# Side chain by side chain: a minibinder for a GntR protein

The target was a GntR C-terminal domain-containing protein from Gammaproteobacteria.

Target sequence: MREAIHRLEGQRLLVRVPHVGARVVSLSHAELIELYEIRESLEGMACRLAAERMSDEDIAELRQVLETHERDEAFQAGVGYYQQEGDFDFHYKIIQGSGNRTLTQMLCGELYQLVRMYRIQFSATPNRPHQAFAEHHRILDAIADRDGELAELLMRRHIGASKRNIARHYQDGAQQTATPRGES

Starting binder: MTEEEKLKFLKEKAKAFVKFYLALAEFLEENNIENADEILRKAFNKFEKEMIKKVGASIYYGALH

Structure prediction before any mutation:
Amino acid sequence: MREAIHRLEGQRLLVRVPHVGARVVSLSHAELIELYEIRESLEGMACRLAAERMSDEDIAELRQVLETHERDEAFQAGVGYYQQEGDFDFHYKIIQGSGNRTLTQMLCGELYQLVRMYRIQFSATPNRPHQAFAEHHRILDAIADRDGELAELLMRRHIGASKRNIARHYQDGAQQTATPRGES
Amino acid sequence: MTEEEKLKFLKEKAKAFVKFYLALAEFLEENNIENADEILRKAFNKFEKEMIKKVGASIYYGALH
Repeated sequence: MREAIHRLEGQRLLVRVPHVGARVVSLSHAELIELYEIRESLEGMACRLAAERMSDEDIAELRQVLETHERDEAFQAGVGYYQQEGDFDFHYKIIQGSGNRTLTQMLCGELYQLVRMYRIQFSATPNRPHQAFAEHHRILDAIADRDGELAELLMRRHIGASKRNIARHYQDGAQQTATPRGES
Repeated sequence: MTEEEKLKFLKEKAKAFVKFYLALAEFLEENNIENADEILRKAFNKFEKEMIKKVGASIYYGALH
């Protein structure tokens, strides 16, 4: 009983309080920003570790995943062959490739479904798919070159763009309804 | 649909799905459903399959960042 409740609370990071029906079904703006701060730091670290620990074979396999994302016809042929959760998720594969079991359990287990839903919802504006693929390839290149510091930096920038996009969305909404203080 | 329309469609459906997913998770917790993790995983996998079918893999996975 309580173990299942704790797992669900862990899967819904930052949901524990207040436990009022009206707030349970969504994350606040502040909670989303905190979630993305966690993603930025921990997934950056996952890339640094992956650069040290991912085998050349796994790196090549991940490259194939990126190429599959970019080619709809190849993916349509394989849509029925999903075998495991995260098989076609670049972030999931990087976290697994970090070799840090606690990090993997946290981000690929407990938080994965929640984070994945918000990743889709708050992805960047138009043109982002092409830019995202280019960014993924640059991150994987750094991992293949075994440059952990660069891989970490690139991943943090990649996630940070979405975090800033979330922050701008709420600030722009507030400024559209408020008069600027004396600047005209 | 254009790429912009597909992305907008995906984001709109993801916004609706988040609300459903969280309500489902709450229901499973409140009723002590033993296989809650599996049910939630299957629900998301169904959403994912439907979105890839509607918008294509490049739009879908390009949004996963």

Every structure and outcome here was predicted by a model, and nothing was measured in a lab.

## Trial 1: Ala25→Leu, Ala63→Glu

With Ala25→Leu and Ala63→Glu, the binder underperformed the start in silico and could not be placed reliably. Its Ala25 had no lasting contact, while Ala63 grazed target Arg119, Ile120 and Ser123, where glutamate may have been too large. Neither replacement was kept.

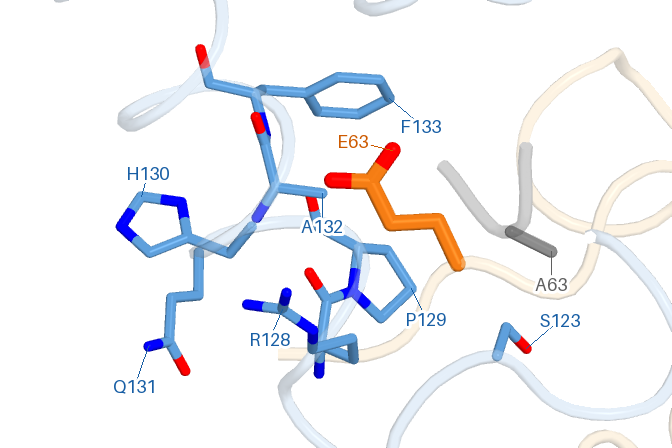
Ala63→Glu on the earlier pose, with the old side chain gray, the new one orange and target residues, including Ser123 and Arg128, blue. Dashes in these pictures mark polar contacts in a single prediction; the text counts only contacts that most of the models share.

## Trial 2: Leu7→Ile, Lys11→Arg, Tyr61→Lys

Leu7→Ile, Lys11→Arg and Tyr61→Lys were predicted to impair binding and were dropped. Binder Lys11 had hydrogen-bonded to the backbone of target Ser123, and binder Tyr61 had rested against target His69 and Phe88. No clear pose emerged, but losing that ring plausibly contributed.

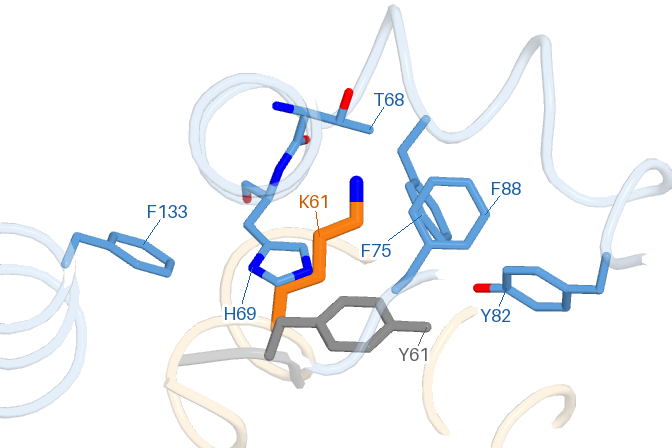
Tyr61→Lys on the earlier pose, near target His69, Tyr82 and Phe88.

## Trial 3: Glu4→Tyr, Leu10→Glu, Phe44→Glu

By the model, Glu4→Tyr, Leu10→Glu and Phe44→Glu made binding far less likely, so the start stood. Binder Leu10 had covered target Ile120, and binder Phe44 had met target Gln113, Arg116 and Met117. The new arrangement was uncertain, though burying charges on this greasy patch was probably costly.

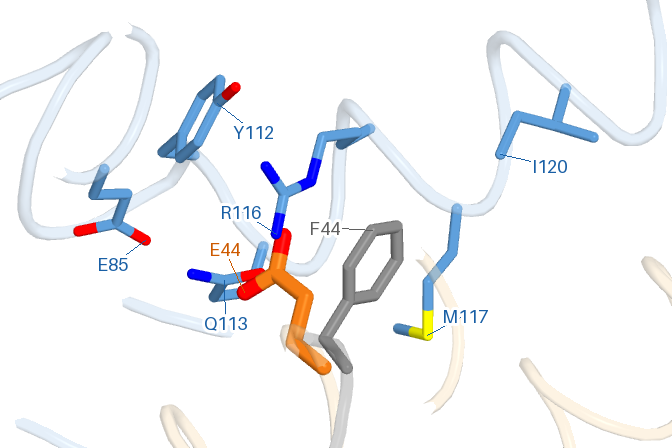
Phe44→Glu on the earlier pose, facing target Gln113, Arg116 and Met117.

## Trial 4: Glu29→Arg

Glu29→Arg outperformed the start in silico, giving a new best design so far. Neither side chain at this first-helix position touched the target steadily. Elsewhere, binder Leu7 and Ala63 settled against target Ala124, but no direct contact explained the gain.

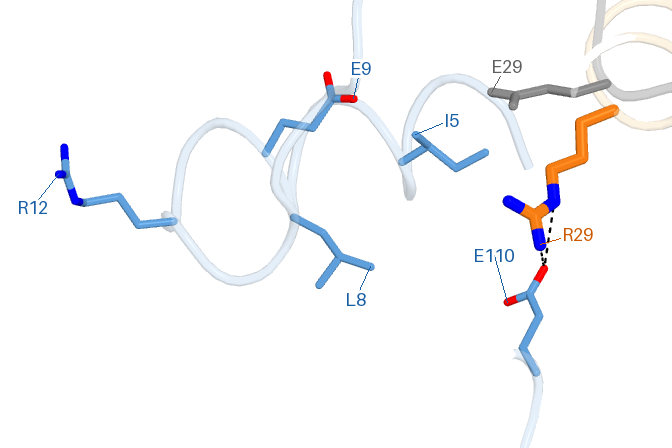
Glu29→Arg with target Glu9, Arg12 and Glu110.

## Trial 5: Lys6→Met, Glu48→Trp, Tyr60→His

Lys6→Met, Glu48→Trp and Tyr60→His were predicted to impair binding severely and were discarded. Binder Glu48 had formed a salt bridge with target Arg116, which tryptophan cannot do, and binder Tyr60 had leaned on target Ile120. Either loss could explain why no dependable pose appeared.

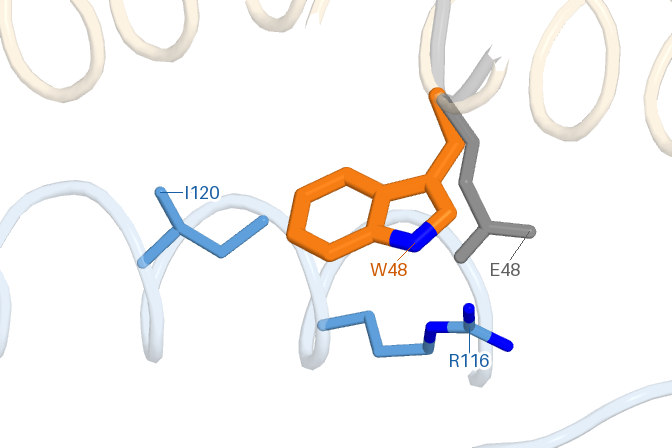
Glu48→Trp on the earlier pose, beside target Arg116 and Ile120.

## Trial 6: Leu10→Gly

Leu10→Gly alone greatly underperformed the best design so far in silico, so leucine stayed. From the first helix, it had reached target Ile120 and Ala124. Glycine offers no side chain for packing and tends to loosen helices, and both effects may have left the binder without a convincing fit.

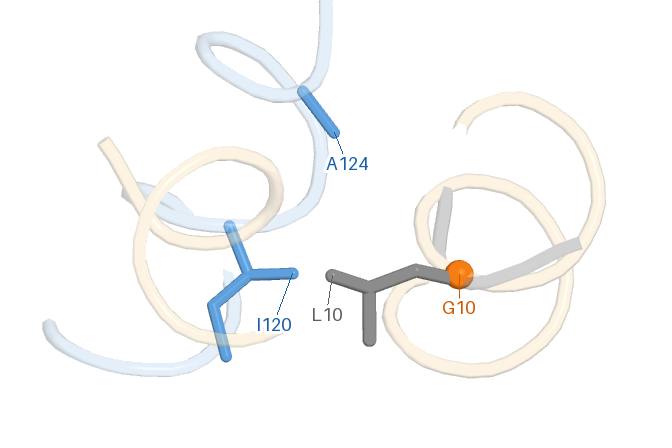
Leu10→Gly on the earlier pose, opposite target Ile120 and Ala124.

## Trial 7: Lys15→Glu, Phe17→Glu, Glu48→Asp

The variant carrying Lys15→Glu, Phe17→Glu and Glu48→Asp was far less likely to bind, by the model, and was set aside. Its placement was unresolved. Glutamate probably made a poor substitute for the ring on target Met117, while the shorter aspartate may have struggled to reach target Arg116.

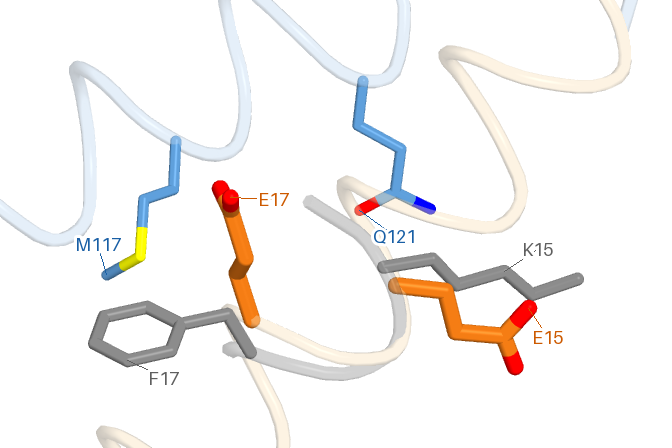
Lys15→Glu and Phe17→Glu on the earlier pose, with target Met117 and Gln121.

## Trial 8: Leu22→Phe, Lys49→Leu, Tyr61→Leu

Together, Leu22→Phe, Lys49→Leu and Tyr61→Leu underperformed in silico and were not kept. Binder position 22 traded target Leu114 for Val24, Val25, Ser26 and Met117. Binder Leu61 still met target His69 and Phe88 but lost Tyr82, which binder Leu49 now touched. The added contacts may not have compensated for the missing ring at 61.

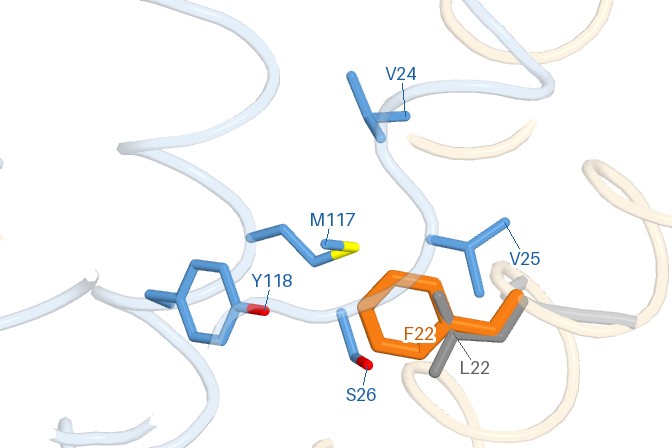
Leu22→Phe with the old binder laid onto the new pose, near target Val24, Val25, Ser26 and Met117.

## Trial 9: Tyr21→Ser, Ala23→Gly, Ala63→Arg

Tyr21→Ser, Ala23→Gly and Ala63→Arg were predicted to impair binding sharply and went no further. With no trustworthy pose, the causes could only be inferred. Serine probably uncovered target Gln113 and Met117, glycine may have weakened the binder's first helix, and arginine may have crowded target Ala124.

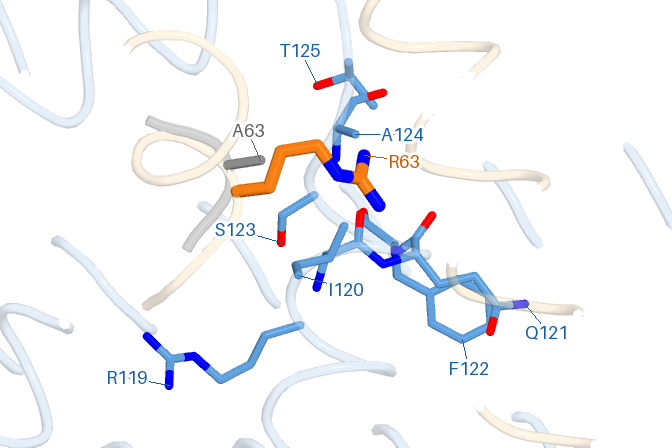
Ala63→Arg on the earlier pose, alongside target Ile120, Ser123 and Ala124.

## Trial 10: Ala14→Tyr, Tyr61→Ile, Leu64→Tyr

In silico, Ala14→Tyr, Tyr61→Ile and Leu64→Tyr underperformed by a wide margin and were dropped. Binder Ala14 and Leu64 had both nestled against target Ile120, where tyrosines may not have fitted. Position 61 also lost its ring, and the model found no settled pose.

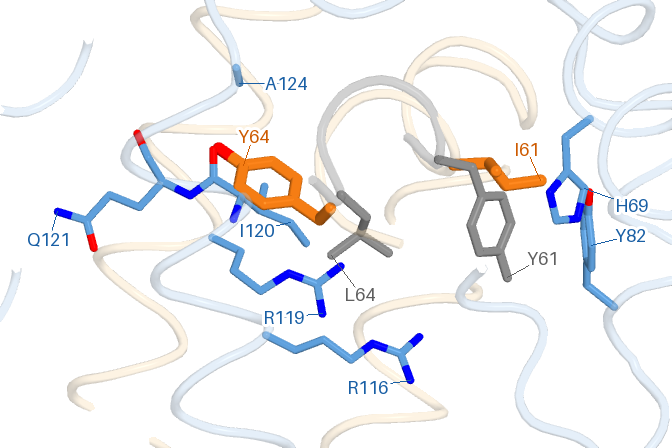
Leu64→Tyr and Tyr61→Ile on the earlier pose, with target His69, Tyr82, Arg119 and Ile120.

## Trial 11: Glu3→Met, Leu64→Phe, His65→Asn

Binding was much less likely, by the model, after Glu3→Met, Leu64→Phe and His65→Asn, so none stayed. Binder Leu64 had fitted against target Arg116, Arg119 and Ile120, and binder His65 had hydrogen-bonded to target Arg128 and Ser162. The new geometry was unclear, but a ring at 64 was again a suspect.

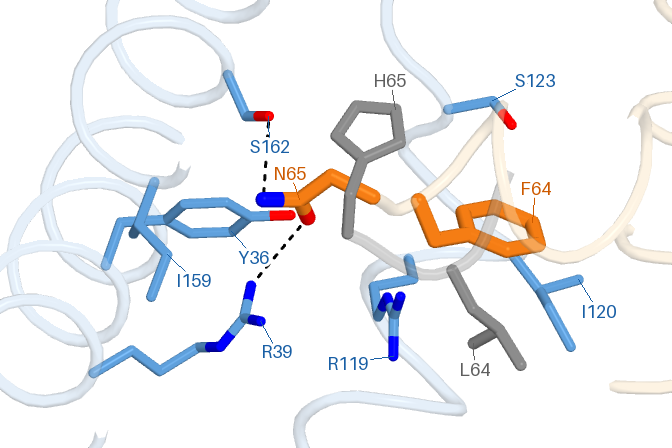
His65→Asn and Leu64→Phe among target Arg39, Arg119, Ile120 and Ser162.

## Trial 12: Glu48→Arg, Lys53→Asp, Gly62→Asn

Glu48→Arg, Lys53→Asp and Gly62→Asn heavily underperformed in silico and were discarded. Although the binder could not be positioned with confidence, its Arg48 would probably have repelled target Arg116. Its Lys53 had also lain against target Phe75, an unpromising neighbour for aspartate.

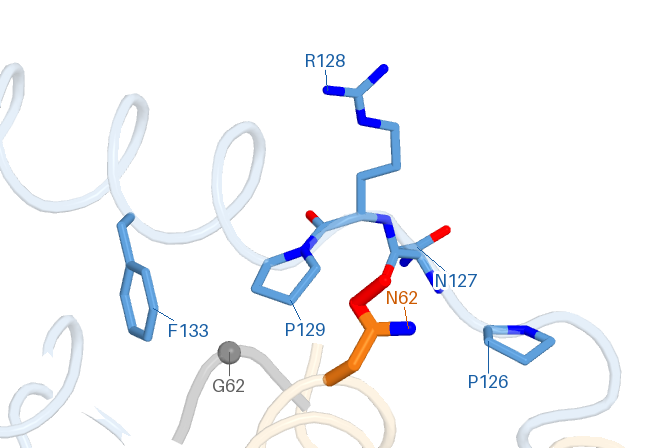
Gly62→Asn near target Arg128, Pro129 and Phe133.

## Trial 13: Lys15→Pro

Lys15→Pro was predicted to impair binding, so lysine remained. Both residues touched target Gln121, but with proline, binder Tyr21 left target Met117 and binder Leu7 left target Pro129, while binder Phe47 reached Met117. Proline cannot donate a backbone hydrogen bond and may have distorted the first helix.

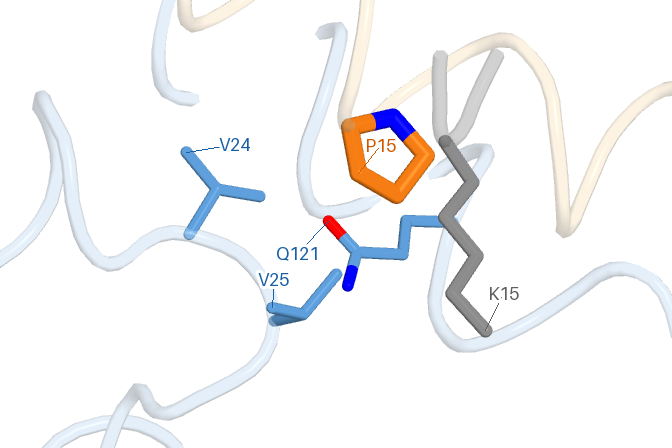
Lys15→Pro with target Val24, Val25 and Gln121.

## Trial 14: Leu7→Phe, Asp37→Leu

With Leu7→Phe and Asp37→Leu, the design was far less likely to bind, by the model, and was abandoned. Removing a negative charge near target Glu110 might have seemed helpful, yet no reliable pose resulted. Phenylalanine may have crowded target Ala124 and Pro129, though the two effects could not be separated.

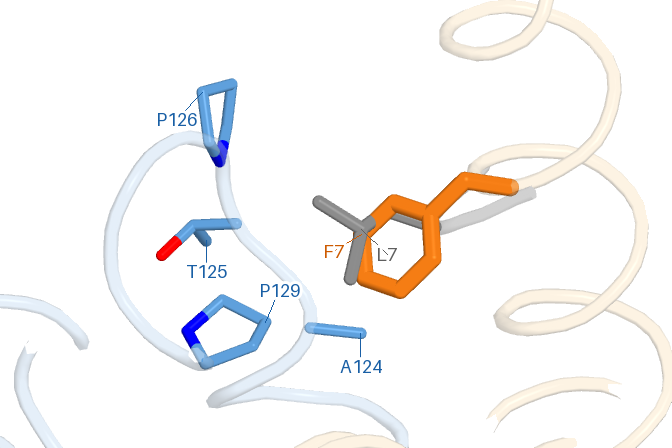
Leu7→Phe on the earlier pose, by target Ala124, Pro126 and Pro129.

## Trial 15: Ala14→Val, Val18→Ile, Ala57→Thr

Ala14→Val, Val18→Ile and Ala57→Thr were predicted to improve binding and joined Arg29 in the best design so far. The pose shifted. Binder Val14 kept target Ile120 and Gln121 and added Met117, while binder Ile18 stayed on target Met117 and Tyr118.

In the third helix, threonine brought a hydroxyl that alanine lacks, and it hydrogen-bonded to target Asp72 and the backbone of His69. Snugger packing and polar anchoring may both have helped.

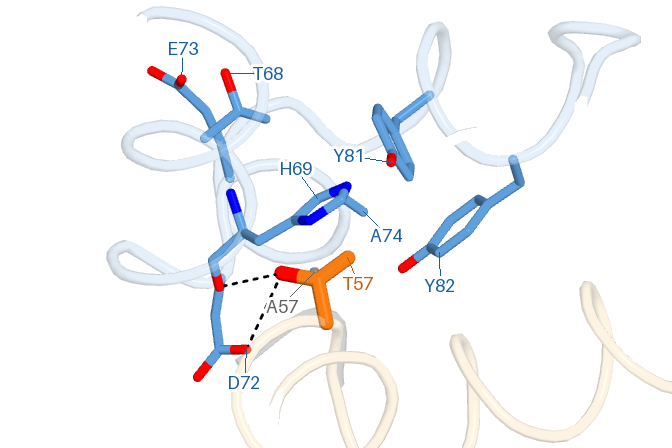
Ala57→Thr beside target His69, Asp72 and Tyr81.

## Trial 16: Tyr61→Trp, His65→Gly

Tyr61→Trp and His65→Gly outperformed the best design so far in silico, and both were carried forward. The tyrosine had touched target His69 and Phe133. In a shifted pose, tryptophan lay against target His69, Phe88 and Asp89, with hydrogen bonds to His69 and Tyr81.

At the binder's tip, histidine's bond to target Arg128 gave way to backbone hydrogen bonds with target His91, Arg119 and His136. The broader ring, a more closely tucked chain end, or both could explain the gain.

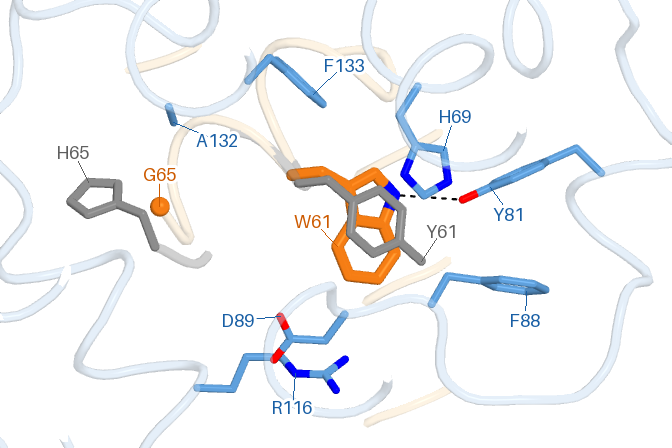
His65→Gly and Tyr61→Trp with target His69, Tyr81, Phe88 and Asp89.

## Trial 17: Leu7→Arg, Leu22→Lys, Gly56→Gln

Leu7→Arg, Leu22→Lys and Gly56→Gln were predicted to impair binding greatly and were not adopted. Binder Leu22 had sat against target Val25, Ser26 and Leu114, a mostly nonpolar spot probably unsuited to lysine. The binder's loop may also have needed glycine's flexibility, but the pose was too uncertain to tell.

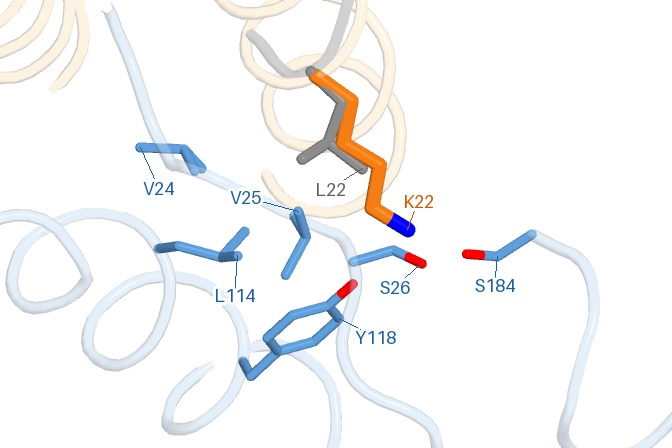
Leu22→Lys on the earlier pose, near target Val25, Ser26 and Leu114.

## What the predictions favor

The best design overall came from trial 16 and far outperformed the start in silico. It combined Ala14→Val, Val18→Ile, Glu29→Arg, Ala57→Thr, Tyr61→Trp and His65→Gly.

Final binder: MTEEEKLKFLKEKVKAFIKFYLALAEFLRENNIENADEILRKAFNKFEKEMIKKVGTSIYWGALG

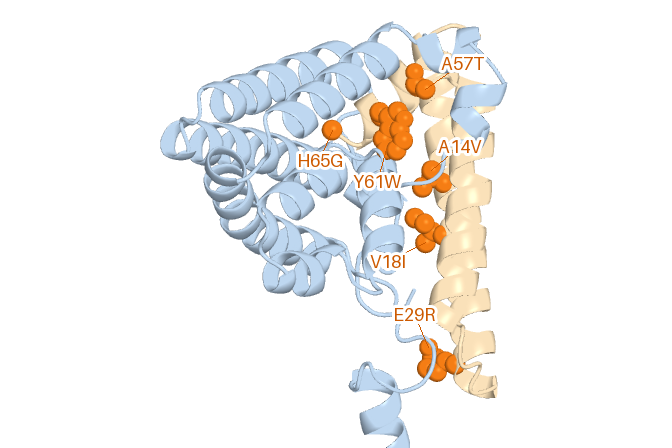
The final complex, with the target pale blue, the binder pale orange and side chains that differ from the start as orange spheres.

The predictions favor a hydrophobic face over target Leu114, Met117, Tyr118 and Ile120. The binder supplied it through aliphatic side chains at 10, 14, 18, 22 and 64 and aromatic ones at 17, 21, 44 and 60. Beside that face, the model preferred binder Glu48 paired with target Arg116.

Around target His69 and Asp72, the predictions favor small hydrogen-bonding residues at binder positions 57 and 58 and a large aromatic at 61. They also favor Arg29, for unclear reasons, and accept a terminal glycine that bonds through its backbone.

Most replacements came in groups, so individual warnings are tentative. Still, the predictions argue against charges in the binder's hydrophobic face, glycine or proline within its first helix, rings at 14 or 64, long charged side chains at 63, and giving up Glu48.